# An antibody Fv against acylphosphatase: the interface, mutation by mutation

## The target and its site

The target was acylphosphatase, a small enzyme that cleaves acyl phosphates; the sequence used may be one domain of it.

Target sequence: MKRVRVKIFGRVQGVFFRYNTRKIAERLGVKGWIRNCEDGSVEAVFEGEDKAVDKIIKWCHKGPSLAKVEKVDVEEEIYRGEFKDFRIVY

The binder was an antibody Fv with a heavy chain (HC) and a light chain (LC). Residues are numbered sequentially along each chain as shown, not by an antibody scheme.

Starting design, HC then LC: VH: EVQLVESGGGLVQPGGSLRLSCAASGFTISKYMMHWVRQAPGKGLEWVASISLANGYTYYADSVKGRFTISADTSKNTAYLQMNSLRAEDTAVYYCARFLVTPEGGYPRSYWGQGTLVTVSS VL: DIQMTQSPSSLSASVGDRVTITCRASQSDIDDLAWYQQKPGKAPKLLIYSYSNLASGVPSRFSGSRSGTDFTLTISSLQPEDFATYYCQQKEFYPYTFGEGTKVEIK

Computed backbone of the complex, before any changes:
Amino acid sequence: MKRVRVKIFGRVQGVFFRYNTRKIAERLGVKGWIRNCEDGSVEAVFEGEDKAVDKIIKWCHKGPSLAKVEKVDVEEEIYRGEFKDFRIVY
Amino acid sequence: EVQLVESGGGLVQPGGSLRLSCAASGFTISKYMMHWVRQAPGKGLEWVASISLANGYTYYADSVKGRFTISADTSKNTAYLQMNSLRAEDTAVYYCARFLVTPEGGYPRSYWGQGTLVTVSS
Amino acid sequence: DIQMTQSPSSLSASVGDRVTITCRASQSDIDDLAWYQQKPGKAPKLLIYSYSNLASGVPSRFSGSRSGTDFTLTISSLQPEDFATYYCQQKEFYPYTFGEGTKVEIK
């Protein structure tokens, strides 16, 4: 089990990034949240099994087909087990 | 306090050009997305363009792509909309906006300028 | 592009009436939907973000909900200051499209 925070930079808003990340998180059993930031980036927190979290981080480097991901900043955090689903937040 | 003030509207002939300005105060435009939205007389709202200086990306409605350019000058804290090859259907009030802003310790809101009228008529 | 079909285009109501306005999205998976109020000669004012959350300073008589691709703005008891035009906007996929608007008039 691990927890990470990511910040995703590029052409990443308005391309269904949040929707697609939620669908992948649900398939992988990853919990947490994702949001559009006011600076045009996307921020997420992922909690789950180590391999599942690694898979969704790898996907974040690519994104949906219309996204252009320039950078993904990843920060490990202490696992808390605090989420029961994966949500889009604001 | 956050404030947005548009200027640069006026009467122009078809095929002409105008540059709209959105002077910002109370925040630094380099850190936030900025949007242009227009409203033709008696009609609804239409999104026109967006800019993220932090990410280096611009976005345009298909109706204006190739004719309009959104930009910003961080030294003047001002966003711009350069409008070229203007058409009658570009006649509208043009607003600049920040769509969803969460102030520290507060609840989300939007910020809009007062709008500037562009009239394209022969 | 995602179309937002807003209905009705106008309605007449009395102070105290319950008013509902609907936007239908042309596709599923829209969560980032906003509602705006606009009075003549003024810029739009945000009422609802993320289809159901009240923006700053918005009275509790306003509420928003979603059922599938249908989004509803409800005014539970219409007040004199609520006579305006209302717009939905989706911010899920560029272009960020608005509904056509609903004009709420005094009966």
């Amino acid at each position: 089990m691990k927890r990470v925070r990511v910040k995703i930079f590029g052409r990443v808003q308005g391309v269904f990034f949040r929707y697609n990340t939620r669908k992948i998180a649900e398939r992988l059993g990853v919990k947490g949240w994702i949001r559009n930031c006011e600076d045009g980036s996307v921020e997420a927190v992922f909690e789950g099994e180590d391999k599942a979290v690694d898979k969704i981080i790898k996907w974040c480097h690519k994104g949906p087909s219309l996204a252009k991901v320039e950078k993904v900043d990843v920060e490990e955090e202490i696992y808390r087990g605090e989420f029961k689903d994966f949500r889009i937040v604001y | 306090e956050v404030q947005l003030v548009e200027s640069g509207g006026g009467l122009v002939q078809p095929g002409g050009s105008l540059r709209l300005s959105c002077a910002a105060s109370g925040f630094t435009i380099s850190k936030y997305m900025m949007h242009w939205v227009r409203q033709a007389p008696g009609k609804g709202l239409e999104w026109v363009a967006s800019i993220s200086l932090a990410n280096g990306y611009t976005y345009y409605a298909d109706s204006v792509k190739g004719r309009f350019t959104i930009s910003a000058d961080t030294s003047k804290n001002t966003a711009y909309l350069q409008m070229n090859s203007l058409r009658a259907e570009d006649t509208a009030v043009y607003y600049c906006a920040r769509f969803l802003v969460t102030p520290e310790g507060g609840y989300p809101r939007s910020y809009w300028g007062q709008g500037t009228l562009v009239t394209v008529s022969s | 592009d995602i179309q937002m079909t807003q209905s009705p285009s106008s309605l007449s109501a009395s102070v105290g009436d319950r008013v509902t306005i609907t936007c239908r999205a042309s596709q599923s998976d829209i969560d980032d939907l906003a509602w705006y109020q606009q009075k003549p000669g003024k810029a739009p004012k945000l009422l609802i973000y993320s289809y159901s959350n009240l923006a700053s300073g918005v009275p509790s008589r306003f509420s928003g909900s979603r059922s599938g691709t249908d989004f509803t703005l409800t005014i539970s008891s219409l007040q004199p200051e609520d006579f305006a035009t209302y717009y939905c906007q989706q911010k899920e996929f560029y272009p960020y499209t608005f509904g056509e608007g609903t004009k709420v008039e005094i009966k």

Every structure and every verdict here was computed; nothing was measured at the bench, so whether any of these designs binds is unknown.

The site mixed several kinds of surface. Target strands offered glycines G10 and G40, basic R11 and R35, and acidic E70, with E38 and D39 in a neighboring loop. Another loop ran from Q13 through G14 and V15 to F16, leading into a helix bearing R18, Y19 and R22. Near the C-terminus, I88, V89 and Y90 added a greasy patch.

In the starting model, HC covered the strands and the acidic pair, with HC R98 in a salt bridge to target E38. LC covered the Q13–F16 loop and the helix, where LC D32 and E92 paired with target R18, and LC D31 with target R22.

## CDR-H2 and the light-chain loops

A54V altered a small residue in CDR-H2 of HC. Should A54V have been adopted, the target was predicted to be held more weakly than by the starting design, which remained the best design so far. Both A54 and V54 packed on target D39. However, neighboring HC N55 lost its hydrogen bond to the D39 backbone, while the backbone of HC T58 gained one to target R11. Valine's extra bulk may have disturbed N55.

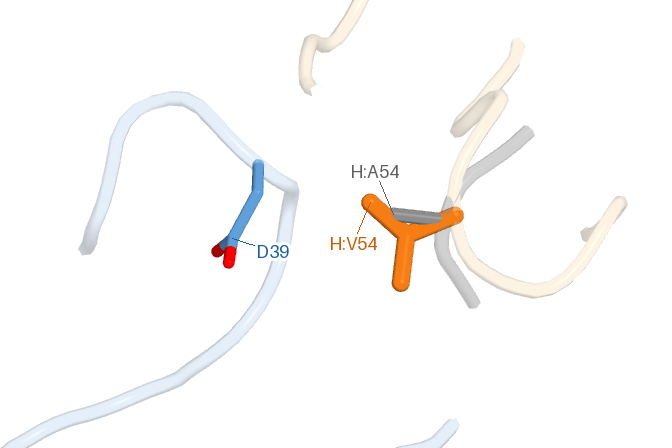
HC A54V beside target D39, with the old side chain in gray, the new one in orange and the target in blue. Each close-up shows one of several predicted models, with close polar atoms joined by dashes; the text follows the consensus of the predictions, so the two can differ.

Y96N fell in CDR-L3 of LC. The sequence containing Y96N was predicted to bind the target far more loosely, so the starting design stayed in place. Y96 had packed on target G14. With N96 the model could not place the interface dependably, so its contacts can't be read. Asparagine is smaller and has no aromatic ring, which probably left G14 poorly covered.

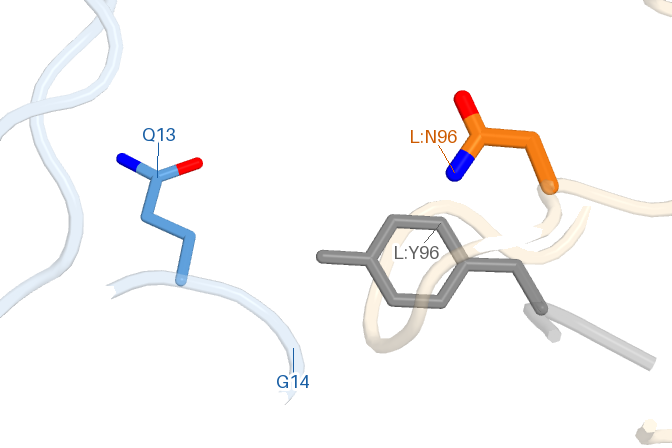
LC Y96N near target Q13 and G14.

Y94Q changed another CDR-L3 tyrosine of LC. For the Y94Q variant, predicted binding probably deteriorated, and the starting design was kept. Y94 had packed on target Q13 and G14 and shared a backbone-to-backbone hydrogen bond with G14. Q94 kept the bond and the G14 packing but lost Q13. Farther away, HC L100 came off target Y90, LC I30 came off F16, and the LC K91 backbone lost its hydrogen bond to R18. Glutamine's lack of an aromatic face is a likely contributor.

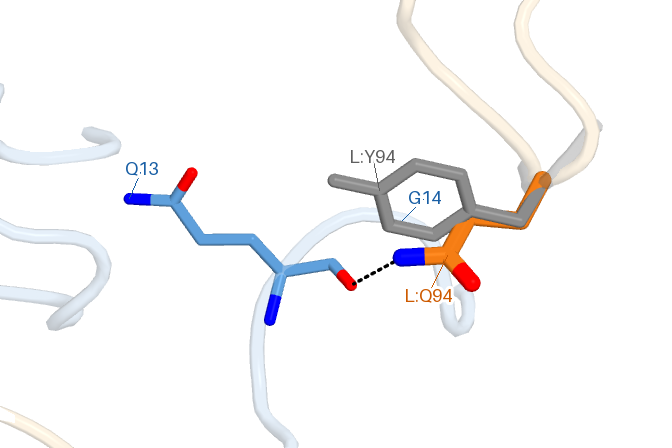
LC Y94Q near target Q13 and G14.

S50D put an acid into CDR-L2 of LC. Had S50D been adopted, the target was predicted to be held far more weakly, and the starting design was retained. S50 had packed on target Y90; D50 gave no interface the model could settle on. A charged group facing the ring of Y90 is a plausible liability, even with target R18 nearby.

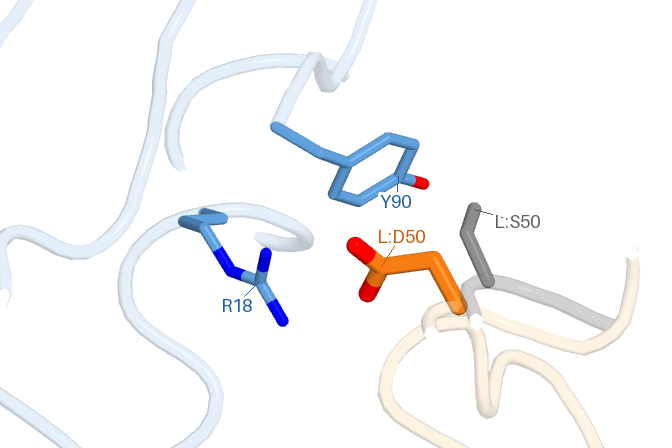
LC S50D near target R18 and Y90.

K91E reversed a charge in CDR-L3 of LC. The sequence containing K91E was predicted to bind much more loosely, leaving the starting design as the reference. K91 had used its backbone, not its side chain, to hydrogen-bond target R18. The arrangement with E91 was too uncertain to interpret. The contacts don't explain the size of the loss, since an acid near an arginine might have been expected to help.

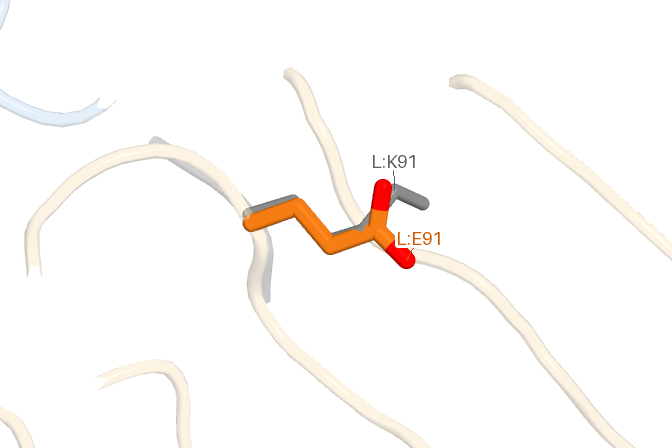
LC K91E, with no target residue close enough to be drawn.

## CDR-H3 and the strand face

L100P introduced a proline into CDR-H3 of HC. For the L100P variant, predicted binding probably improved, and it became the best design so far. L100 had packed on target Y90, whereas P100 made no lasting contact itself. Around it, HC N55 now packed on target G10 and HC V101 on C37, and the backbone of HC T102 switched its hydrogen bond from E38 to R35. In exchange, LC Y49 left Y90 and the LC K91 backbone lost its bond to R18. Proline is rigid, so it may have favored a useful loop shape.

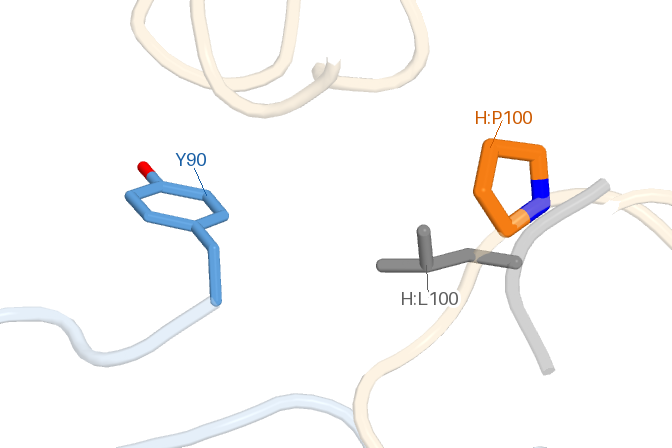
HC L100P near target Y90.

Y57F, in CDR-H2 of HC, was tested on the design carrying L100P. Should Y57F have been adopted, the target was predicted to be held about equally tightly, so the mutation was not carried forward. Y57 packed on target G10, R11, K68 and E70 and hydrogen-bonded E70. F57 kept all of that packing and lost only the hydrogen bond. The ring's contacts therefore seem to matter more than the hydroxyl.

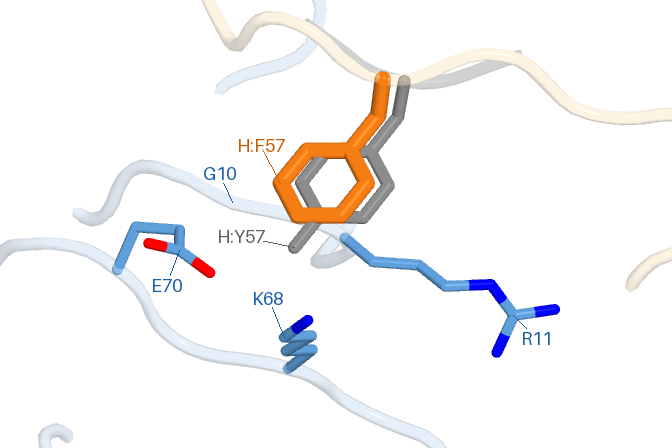
HC Y57F near target G10, R11, K68 and E70.

## Light-chain position 96 and the heavy-chain salt bridge

Y96W returned to the CDR-L3 position of LC facing target G14. The sequence containing Y96W was predicted to bind the target more loosely, and the L100P design remained the best so far. Where Y96 had packed on G14, W96 made only fleeting contact with Q13 and G14, and LC Y94 lost its packing on Q13. Tryptophan is larger than tyrosine and may not have fitted this spot.

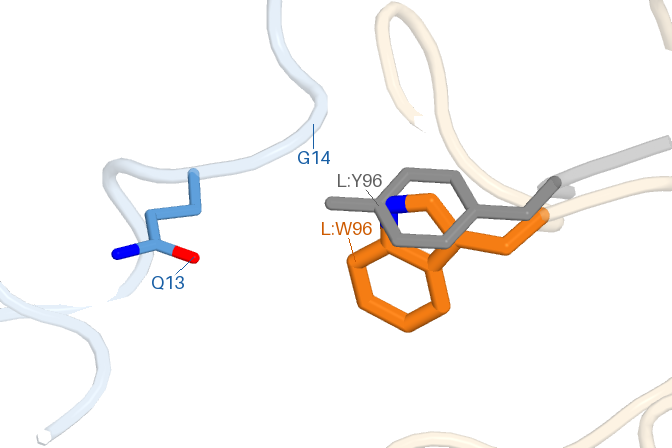
LC Y96W near target Q13 and G14.

Y96E placed an acid at the same LC position. For the Y96E variant, predicted binding probably deteriorated, and the best design so far was unchanged. E96 held no stable contact with the target, and LC D29 lost its hydrogen bond to target Y19. Glutamate brings charge but no ring, and no target partner for that charge appeared.

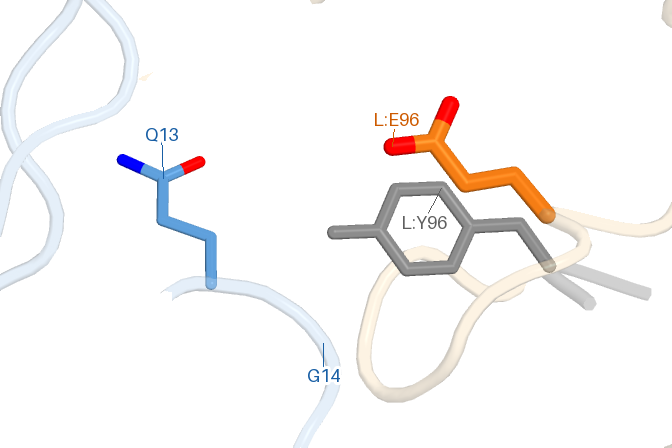
LC Y96E near target Q13 and G14.

R98G removed a basic side chain from CDR-H3 of HC. Had R98G been adopted, the target was predicted to be held far more weakly, and the L100P design stayed ahead. R98 had formed a salt bridge with target E38. Glycine has no side chain with which to replace it, and the model no longer gave a trustworthy interface. Losing that charge pair is the likeliest reason.

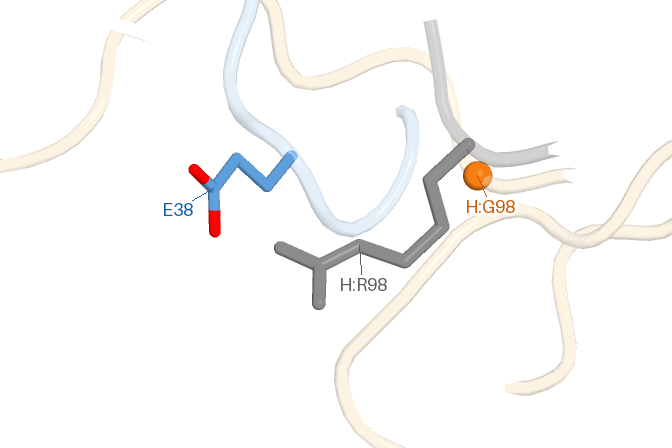
HC R98G near target E38.

## The light chain against the helix and Y90

S50E tried a longer acid in CDR-L2 of LC. The sequence containing S50E was predicted to bind more loosely than the L100P design, which was kept. Here the contacts were readable: E50 still packed on target Y90 and added a salt bridge with R18. Yet LC D32 lost its packing on Y90, and LC Y94 came away from Q13. The new charge pair apparently did not repay the cost of placing an acid against Y90.

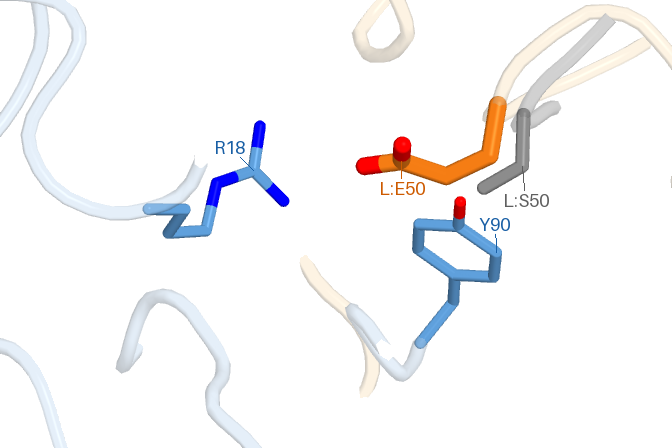
LC S50E near target R18 and Y90.

I30V trimmed a greasy side chain in CDR-L1 of LC. For the I30V variant, predicted binding probably persisted about unchanged, and I30 was retained. I30 had packed on target F16; the shorter V30 had no firm contact there. LC D29 packed on F16 instead, while giving up its hydrogen bond to Y19. That substitution may have balanced the loss.

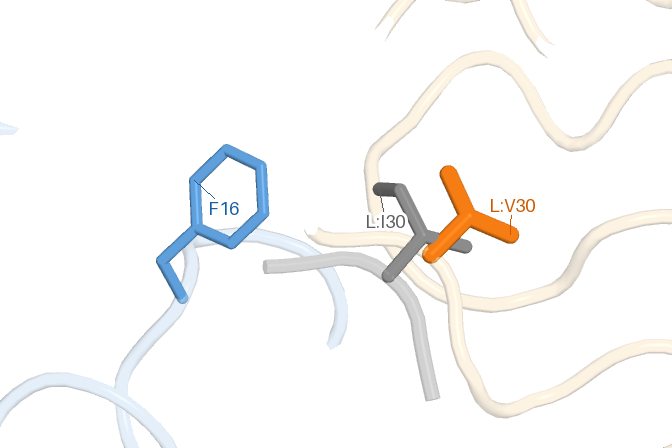
LC I30V near target F16.

N55H changed the CDR-H2 asparagine of HC. Should N55H have been adopted, the target was predicted to be held more weakly, so the L100P design still led. N55 had packed on target F9 and G10 and hydrogen-bonded the backbones of G10 and D39. H55 kept only the F9 packing, and neighboring HC A54 lost D39. Histidine's bulkier ring was probably a poor stand-in for the compact amide.

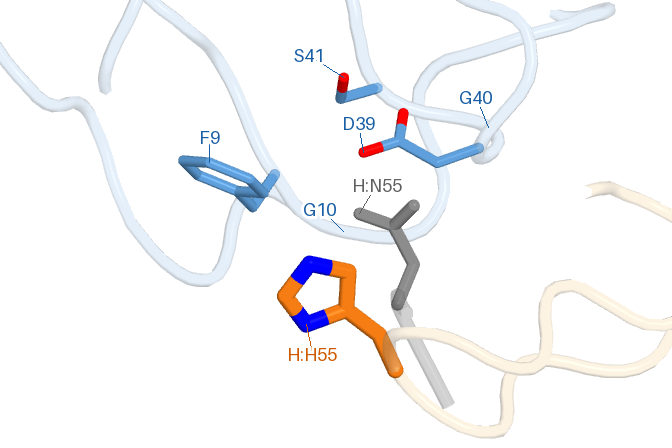
HC N55H near target F9, G10, D39, G40 and S41.

Y96H tested a smaller aromatic ring in CDR-L3 of LC. The sequence containing Y96H was predicted to bind the target far more loosely, and the best design so far was again unchanged. Y96 had packed on target G14; H96 left no interface that could be modelled reliably. Histidine is smaller and more polar than tyrosine, so a ring alone was evidently not enough.

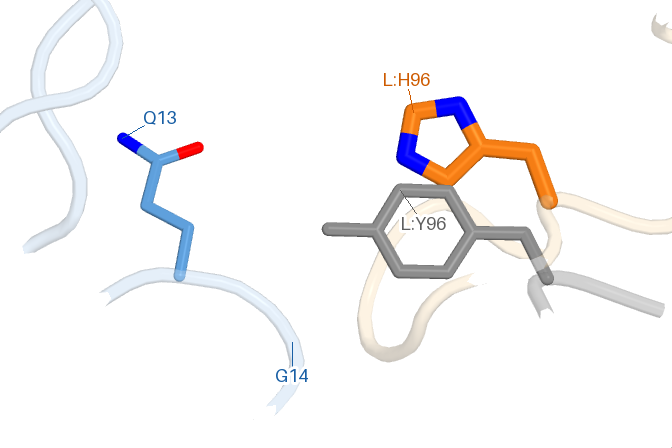
LC Y96H near target Q13 and G14.

D29N neutralized an acid in CDR-L1 of LC. For the D29N variant, predicted binding probably improved, making L100P/D29N the best design so far. D29 had both hydrogen-bonded target Y19 and packed on it; N29 kept only the packing. The gain therefore did not come from an added contact. Removing a negative charge that had no basic partner on the target may have helped.

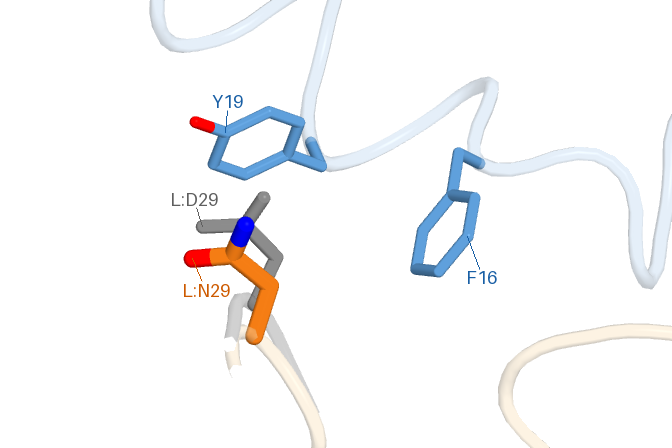
LC D29N near target F16 and Y19.

S50L put a greasy side chain into CDR-L2 of LC, on top of L100P/D29N. Had S50L been adopted, the target was predicted to be held more tightly, and so it was carried forward. S50 had packed on target Y90; L50 packed on both V89 and Y90. Elsewhere, HC Y32 gained a hydrogen bond to E38, HC M33 packed on D39 and HC P108 on Y90. HC A54 lost D39, and HC N55 lost its packing on F9 and G10. Leucine's larger nonpolar surface plausibly suited this patch.

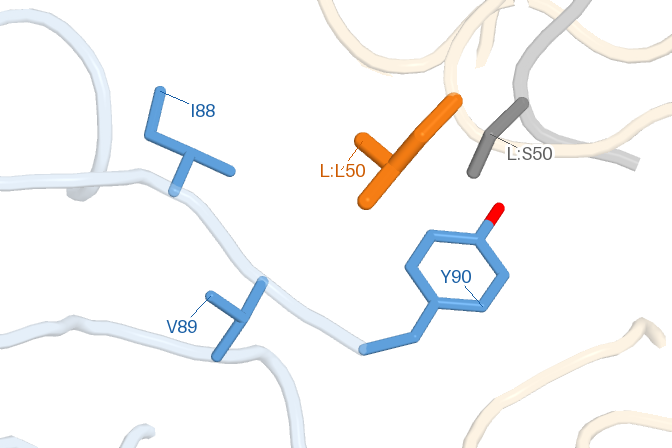
LC S50L near target I88, V89 and Y90.

## The assembled interface

The overall best was L100P in HC with D29N/S50L in LC, predicted to bind far better than the starting design.

Final design, HC then LC: VH: EVQLVESGGGLVQPGGSLRLSCAASGFTISKYMMHWVRQAPGKGLEWVASISLANGYTYYADSVKGRFTISADTSKNTAYLQMNSLRAEDTAVYYCARFPVTPEGGYPRSYWGQGTLVTVSS VL: DIQMTQSPSSLSASVGDRVTITCRASQSNIDDLAWYQQKPGKAPKLLIYLYSNLASGVPSRFSGSRSGTDFTLTISSLQPEDFATYYCQQKEFYPYTFGEGTKVEIK

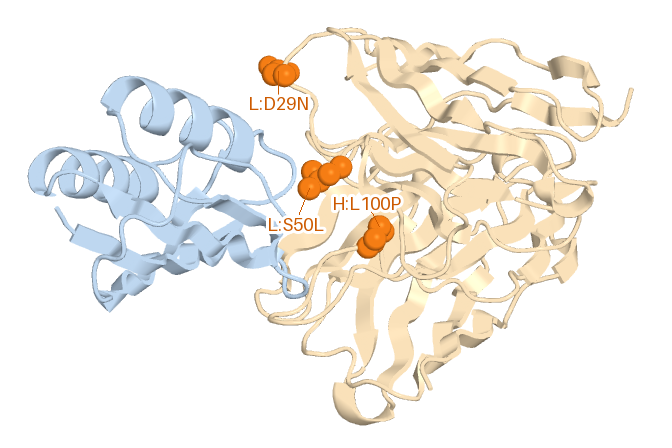
The whole final complex, with the target in pale blue, the binder in pale orange and the side chains that differ from the start as orange spheres.

## What this target wants from a binder

The predictions favor a basic residue at HC 98 to pair with target E38; only glycine was tried there, and it was far worse. At HC 57 they favor an aromatic ring over the strands, with or without tyrosine's hydroxyl. HC 54 and 55 appear to suit compact side chains, alanine and asparagine, over the bulkier valine and histidine. Proline at HC 100 was favored although it touched nothing steadily, so its benefit probably lies in the loop around it.

On the light chain, tyrosine is the favored choice at 96: asparagine, tryptophan, glutamate and histidine were all predicted to be worse, which argues for both a ring and the right size. Tyrosine was also favored over glutamine at 94. Position 50 wants a nonpolar side chain against V89 and Y90, and acids are best avoided there, even one that reaches R18. At 29, neutral asparagine was preferred to aspartate, and the hydrogen bond to Y19 seemed dispensable. Position 30 tolerated either isoleucine or valine. Lysine at 91 is worth keeping, though the reason remains unclear.

The salt bridges from LC D31 to R22, and from LC D32 and E92 to R18, persisted in the final model. They look sensible to preserve, but no variant tested them directly.